User: The target is ribosome-binding factor A, from candidate-phyla bacteria.

Target sequence: MQGKRLERVNQLIKEEISMLLQRELKDPRLGFVTVTEVDVTTDLKHAKVYVSVLGSEEQWASSFQALQSARGFVSNWLRRHLDLRATPEIAFRPDRSMEHAAHIQSLLAELRGKPDGERAEP

Starting binder: SRAERRARYTRELMRLFGLNEEVWDLYVEASQAGDGEREEALRRVLRVLDRMINETAAKAQAA

A model of the two together, with the target as the first chain:
């Protein structure tokens, strides 16, 4: 029962932050990022937001600097757009698993994709 | 070289982000325990880390 409630809150926060980062945050330091997981505390006061960045270590650092600067904006956004009685304080965390998956996908595409899909069979 | 200095500052930033994660976990633990003095002290540490991150990022841009 409680696990299902926290799971729904996690998913709501994930969806809202994903949309916020994609559509509303106008920070040039923010690269190509994906929110991969949200872990809210049982008292709903704090949430870890896991983010994967596509790119170099410099793009990771730049993106996380932008995210750190945006924590107040994100919290305020959640307060205004989610139907929660209390809005958790946000901490962004790196998720390297998405980087590994993207790298593997790129390697697989290279092995298959020369010339990829453009080899339309007559 | 400038590229080498920038790479060093980038690694320093990633290290500071990791330290921030560790302190934040302690801060959440203090909050959940109702330890207001410890929570406030850890929030002050988090503000110092934010400043260090901003300063390190500025050095990376200047390099």
């Amino acid at each position: 029962m409680q696990g299902k409630r926290l799971e729904r809150v996690n998913q709501l926060i994930k969806e809202e932050i994903s949309m916020l980062l994609q559509r509303e945050l106008k920070d040039p330091r923010l690269g190509f990022v994906t929110v991969t997981e949200v872990d809210v505390t049982t008292d709903l006061k704090h949430a870890k937001v896991y983010v994967s960045v596509l790119g170099s270590e410099e793009q990771w650092a730049s993106s996380f600097q932008a995210l750190q600067s945006a924590r107040g904006f994100v919290s305020n956004w959640l307060r205004r757009h989610l139907d929660l009685r209390a809005t958790p304080e946000i901490a962004f965390r790196p998720d390297r698993s998405m980087e590994h998956a993207a790298h593997i996908q790129s390697l697989l595409a290279e092995l298959r994709g020369k010339p990829d899909g453009e080899r339309a069979e007559p | 070289s400038r590229a080498e200095r920038r790479a060093r500052y980038t690694r320093e930033l990633m290290r500071l982000f990791g330290l921030n994660e560790e302190v934040w976990d302690l801060y959440v633990e203090a909050s959940q325990a109702g330890d207001g003095e410890r929570e406030e002290a850890l929030r002050r540490v988090l503000r110092v880390l934010d400043r260090m991150i901003n300063e390190t990022a500025a050095k990376a841009q200047a390099a």

Expert: All structures and binding effects here come from computed models of the complex, not from measurements.

User: Following E21I and D50R, how does the binder compare with the starting design?

Expert: It is predicted to bind worse, so the start remains the working design. In the binder's first helix, Ile21 still lies against target Arg93 and Pro94 but loses glutamate's salt bridge and backbone hydrogen bond to Arg93. In the second helix, Arg50 replaces a salt bridge to target Arg71 with a probably repulsive pairing of positive charges.

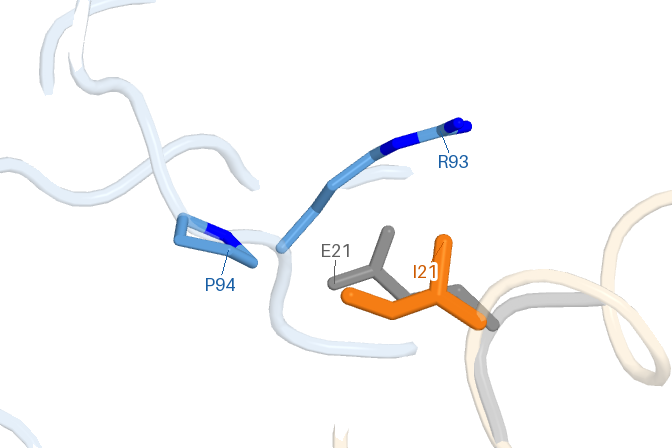
E21I beside target Arg93 and Pro94, with the old side chain gray, the new one orange and target residues blue. Only one of the repeated predictions is pictured each time, with dashes for its possible hydrogen bonds; the discussion ignores those that don't recur across predictions.

User: After R11K and E21M, does binding go down?

Expert: No, predicted binding goes up, and this becomes the working design. Binder Met21 gives up the salt bridge but keeps the backbone hydrogen bond to target Arg93 and the packing against Arg93 and Pro94, which may suit its flexible, nonpolar chain. Binder Lys11 loses only a glancing contact with target Glu57.

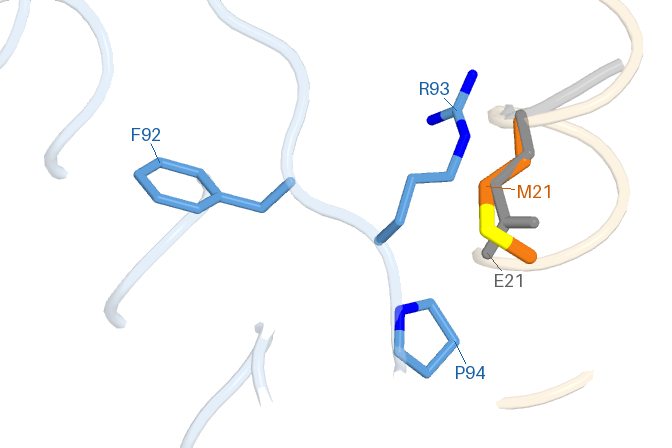
E21M beside target Phe92, Arg93 and Pro94.

User: Is the variant with L13Y and F17Y predicted to be the better binder?

Expert: No, it is predicted worse and is dropped. Both first-helix tyrosines add hydrogen bonds: Tyr13 to the target backbone at Phe64 and Gln65, and Tyr17 to target Gln68 and the Phe92 backbone. However, position 17 stops packing against Gln65 and Gln68, and binder Met14 leaves target Trp60. The larger side chains may disturb a close fit.

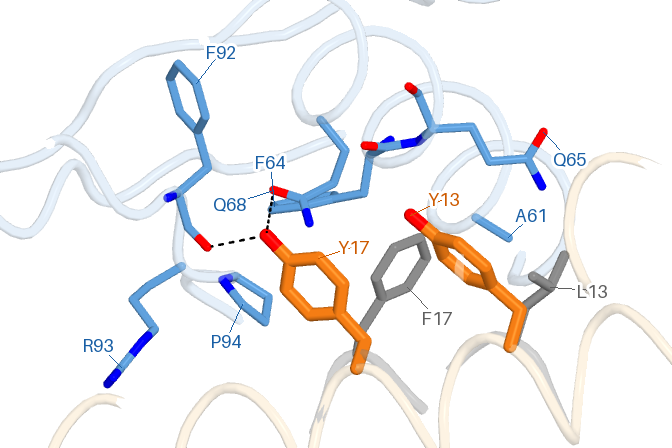
L13Y and F17Y among target Ala61, Phe64, Gln65, Gln68 and Phe92.

User: Following L19A and A57G, how does binding compare with the working design?

Expert: It is modelled as better, and both substitutions carry forward. Binder position 19 has no lasting target contact before or after, while Gly57 only grazes target Gln65, where alanine had packed. These contacts do not explain the gain.

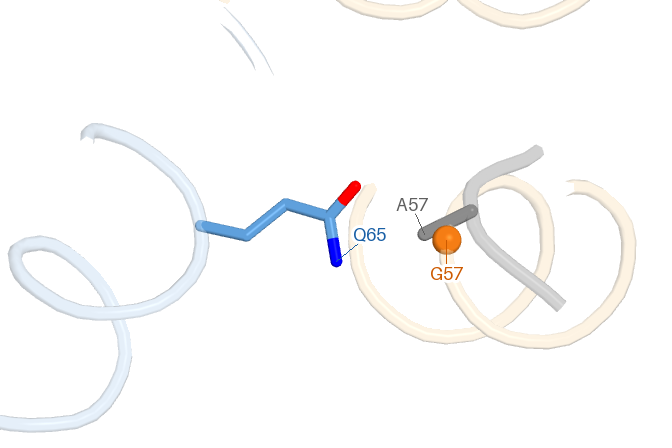
A57G beside target Gln65.

User: After M21W, W24D and Q32H, does binding fall?

Expert: No, it is predicted to stay about level, and the working design stands. Along the binder's first helix, Trp21 adds contacts with target Phe64 and Phe92, and His32 hydrogen-bonds to target Asp43. Asp24 trades tryptophan's packing against target His46 and Ala91 for a salt bridge to Arg93, while binder Tyr27 and Ser31 engage His46. Gains and losses may cancel.

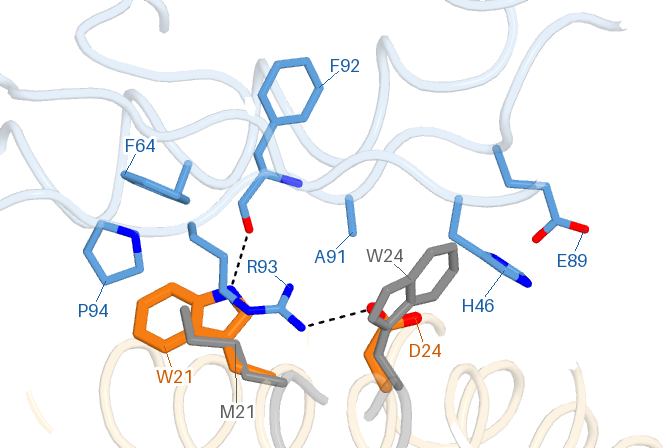
M21W and W24D among target His46, Phe64, Ala91, Phe92 and Arg93.

User: Is the variant with V28N and G57Y predicted to bind better?

Expert: No, it is predicted far worse and is set aside. In the working design, Val28 rests against target His46 and Gly57 skims target Gln65. The variant cannot be placed reliably, so a cost from polarity at 28 or bulk at 57 is only a guess.

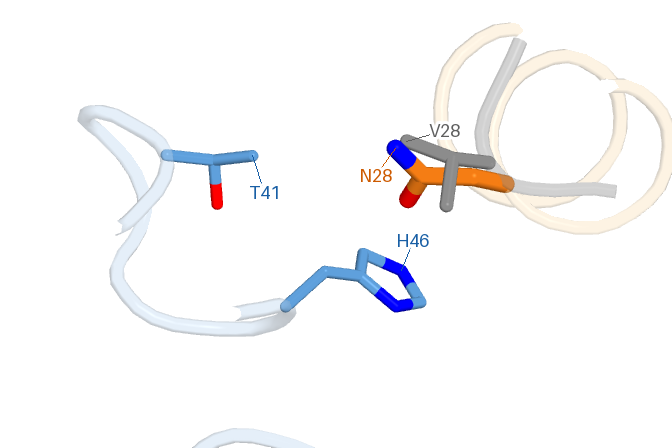
V28N with target Thr41 and His46.

User: Following D25W and S31L, how does the binder compare?

Expert: It is expected to bind far worse, so neither is kept. Binder Asp25 forms salt bridges with target Lys48 and Arg93, which tryptophan cannot do, whereas Ser31 only brushes target Lys45 and His46. The lost charge is a plausible cause, but there is no trustworthy model of the new contacts.

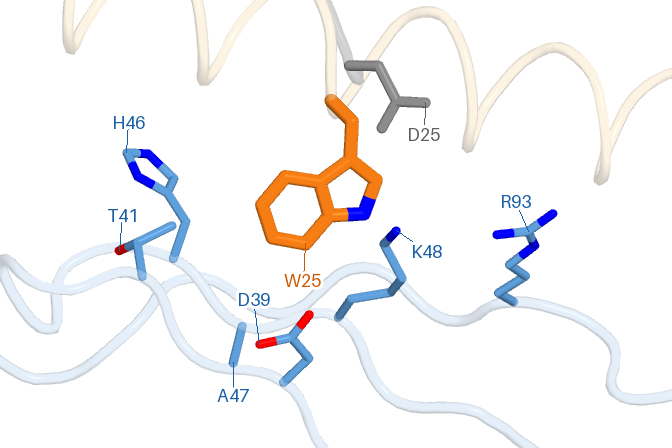
D25W with target His46, Lys48 and Arg93.

User: After F17V and D25R, does binding go down?

Expert: Yes, predicted binding drops sharply, and both are discarded. Valine probably cannot fill the space binder Phe17 occupies against target Ala61, Phe64 and Gln65, and binder Arg25 would face the target's positive Lys48 and Arg93. Both ideas are inferences, since the variant's placement is uncertain.

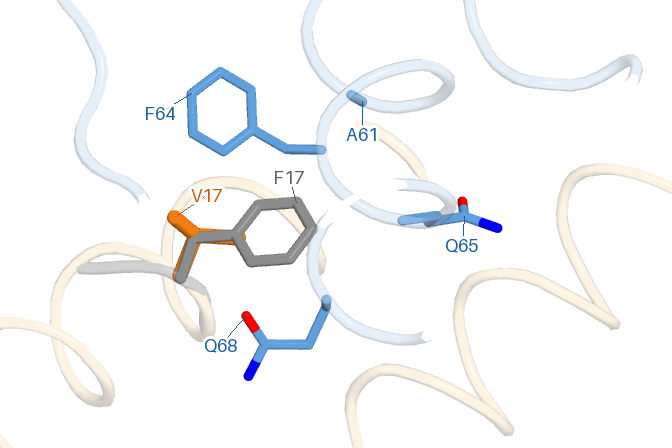
F17V laid onto the earlier design's pose, with target Ala61, Phe64, Gln65 and Gln68.

User: Is the variant with R6I, F17S and Y27E predicted to be the better binder?

Expert: No, it is predicted far worse and is not kept. Binder Ser17 loses the ring's hold on the target helix. Binder Glu27 hydrogen-bonds to target His46 but puts a negative charge near Glu89, tyrosine's former hydrogen-bond partner. Binder Ile6 settles against target Glu58 as Thr10 leaves it. Lost packing and repulsion probably both contribute.

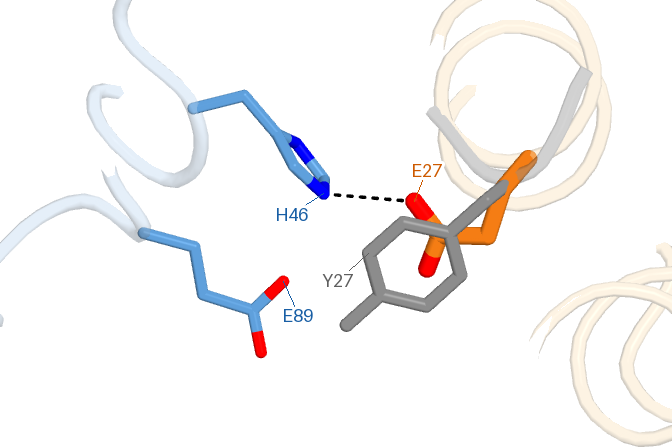
Y27E beside target His46 and Glu89.

User: Following L13Q and Y27F, how does binding compare?

Expert: It is computed to be worse, so the working design stays. Binder Gln13 exchanges leucine's packing against target Ala61 and Gln65 for a hydrogen bond to Gln65. Binder Phe27 still lies against target Glu89 but lacks the hydroxyl that bonded to it. Either loss could be responsible.

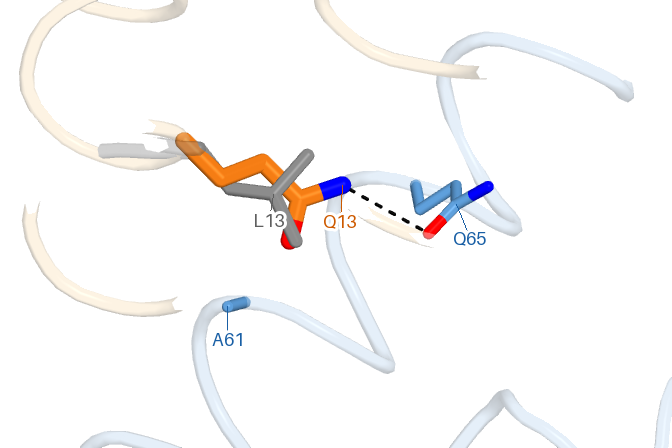
L13Q beside target Ala61 and Gln65.

User: After L13H and D50K, does binding weaken?

Expert: Yes, it is predicted to weaken greatly, and this step is dropped. No dependable arrangement emerges for the complex. Binder Asp50 hydrogen-bonds to target Gln68 and pairs with Arg71, which lysine would probably repel. Histidine may also fit target Ala61 and Gln65 less well than binder Leu13 does.

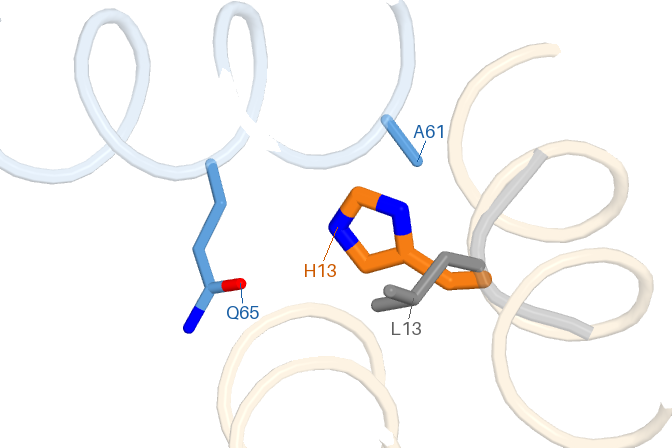
L13H with target Ala61 and Gln65.

User: Is the variant with M21D and S31L predicted to bind better?

Expert: No, it is predicted far worse and is left behind. Binder Asp21 forms salt bridges with target Lys48 and Arg93, and Leu31 meets target Asp43, but the binder sits differently and methionine's packing and backbone hydrogen bond are gone. The new charge pairs apparently do not compensate.

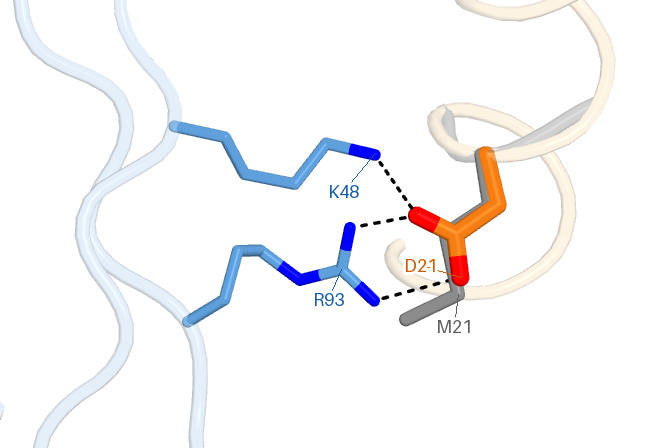
M21D with target Lys48 and Arg93, the old binder laid onto the new pose.

User: Following M21E and V28K, how does the binder compare?

Expert: Its modelled binding is far worse, so neither carries forward. Binder Glu21 touches target Arg93 and Pro94, but without methionine's backbone hydrogen bond or the starting design's salt bridge. Binder Lys28 keeps valine's contact with target His46 and reaches Thr41, yet brings a positive charge near target Lys48, a likely penalty.

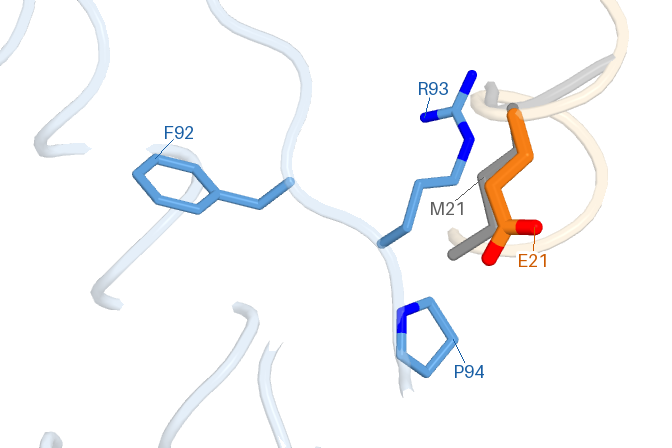
M21E beside target Phe92, Arg93 and Pro94.

User: After A60F and Q61N, does binding go down?

Expert: No, predicted binding stays about level, and the working design is unchanged. Neither position, near the end of the binder's second helix, has a stable target contact beforehand. Phe60 now lies against target Glu58 and Ser62, and Asn61 hydrogen-bonds to target Gln65, without evident benefit.

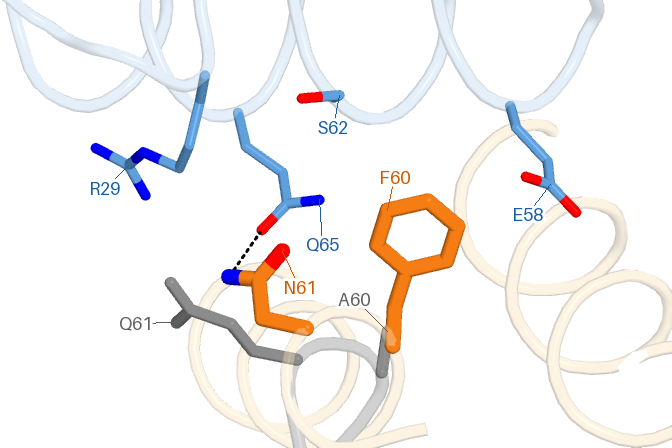
A60F and Q61N among target Arg29, Glu58, Ser62 and Gln65.

User: Is the variant with T10H and M21Q predicted to be the better binder?

Expert: No, it is predicted worse and is dropped. Binder His10 contacts target Glu58 and Ala61, where threonine met Glu57 and Glu58. Binder Gln21 still touches target Arg93 and Pro94 and hydrogen-bonds to Arg93, though the backbone bond is lost. Added polarity at 21 or bulk at 10 could explain it.

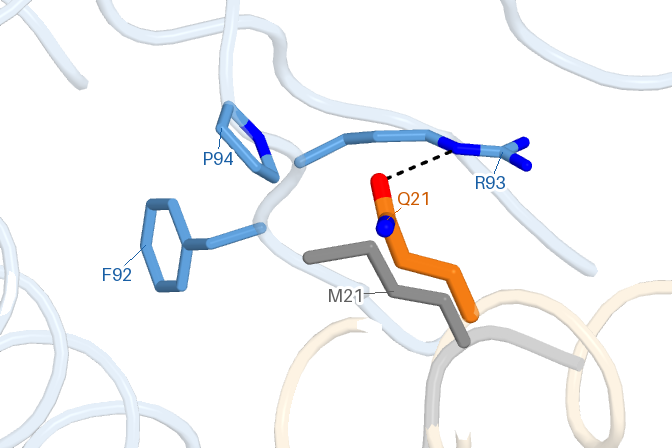
M21Q beside target Phe92, Arg93 and Pro94.

User: Following Q32M, V45R and A60L, how does binding compare?

Expert: It is predicted to be better, and all three are kept. Binder Met32 nestles against target loop residues Thr41 and Asp43, which glutamine only grazed. Binder Leu60 reaches target Glu58, and neighboring Gln61 gains packing against target Arg29 and a hydrogen bond to Gln65. Binder position 45 makes no lasting contact either way. Extra packing at the edges may help, though no substitution is tested alone.

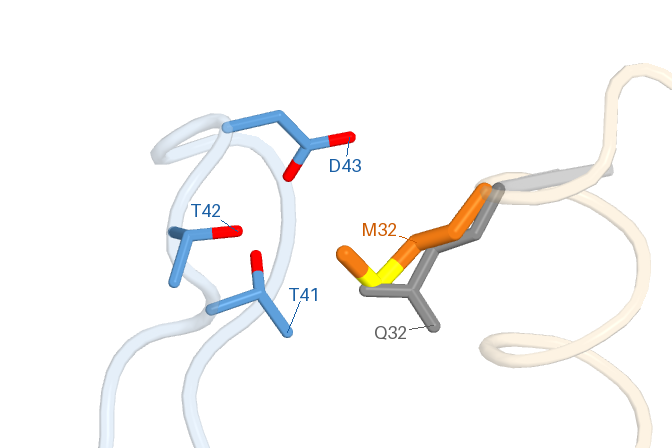
Q32M beside target Thr41, Thr42 and Asp43.

User: Which design ranks best overall?

Expert: The one carrying R11K, L19A, E21M, Q32M, V45R, A57G and A60L. It is predicted to bind far better than the start, with a confidently modelled interface.

Its sequence: SRAERRARYTKELMRLFGANMEVWDLYVEASMAGDGEREEALRRRLRVLDRMINETGAKLQAA

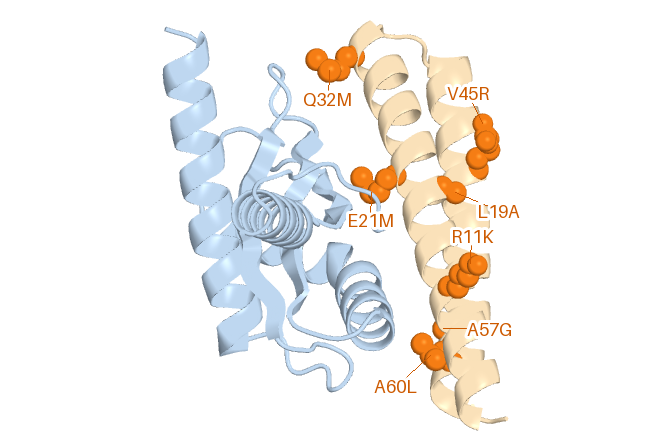
The whole final complex, with the target pale blue, the binder pale orange and side chains that differ from the start as orange spheres.

User: What does this target want from a binder?

Expert: The predictions favor nonpolar binder residues, Leu13, Met14 and Phe17, against the target helix from Trp60 to Gln68. Over the target's strands, they favor methionine at 21 against Arg93, tryptophan at 24 and valine at 28 against His46, and tyrosine at 27 bonding to Glu89. Acidic side chains suit binder position 25, facing target Lys48 and Arg93, and position 50, facing target Arg71. Binder Met32 and Leu60 extend the packing.

They disfavor positive charge at binder positions 25, 28 and 50, negative charge at 21 and 27, small side chains at 17 and polar ones at 13. Because the substitutions come in groups, each preference is an inference, and added hydrogen bonds or salt bridges do not guarantee better predicted binding.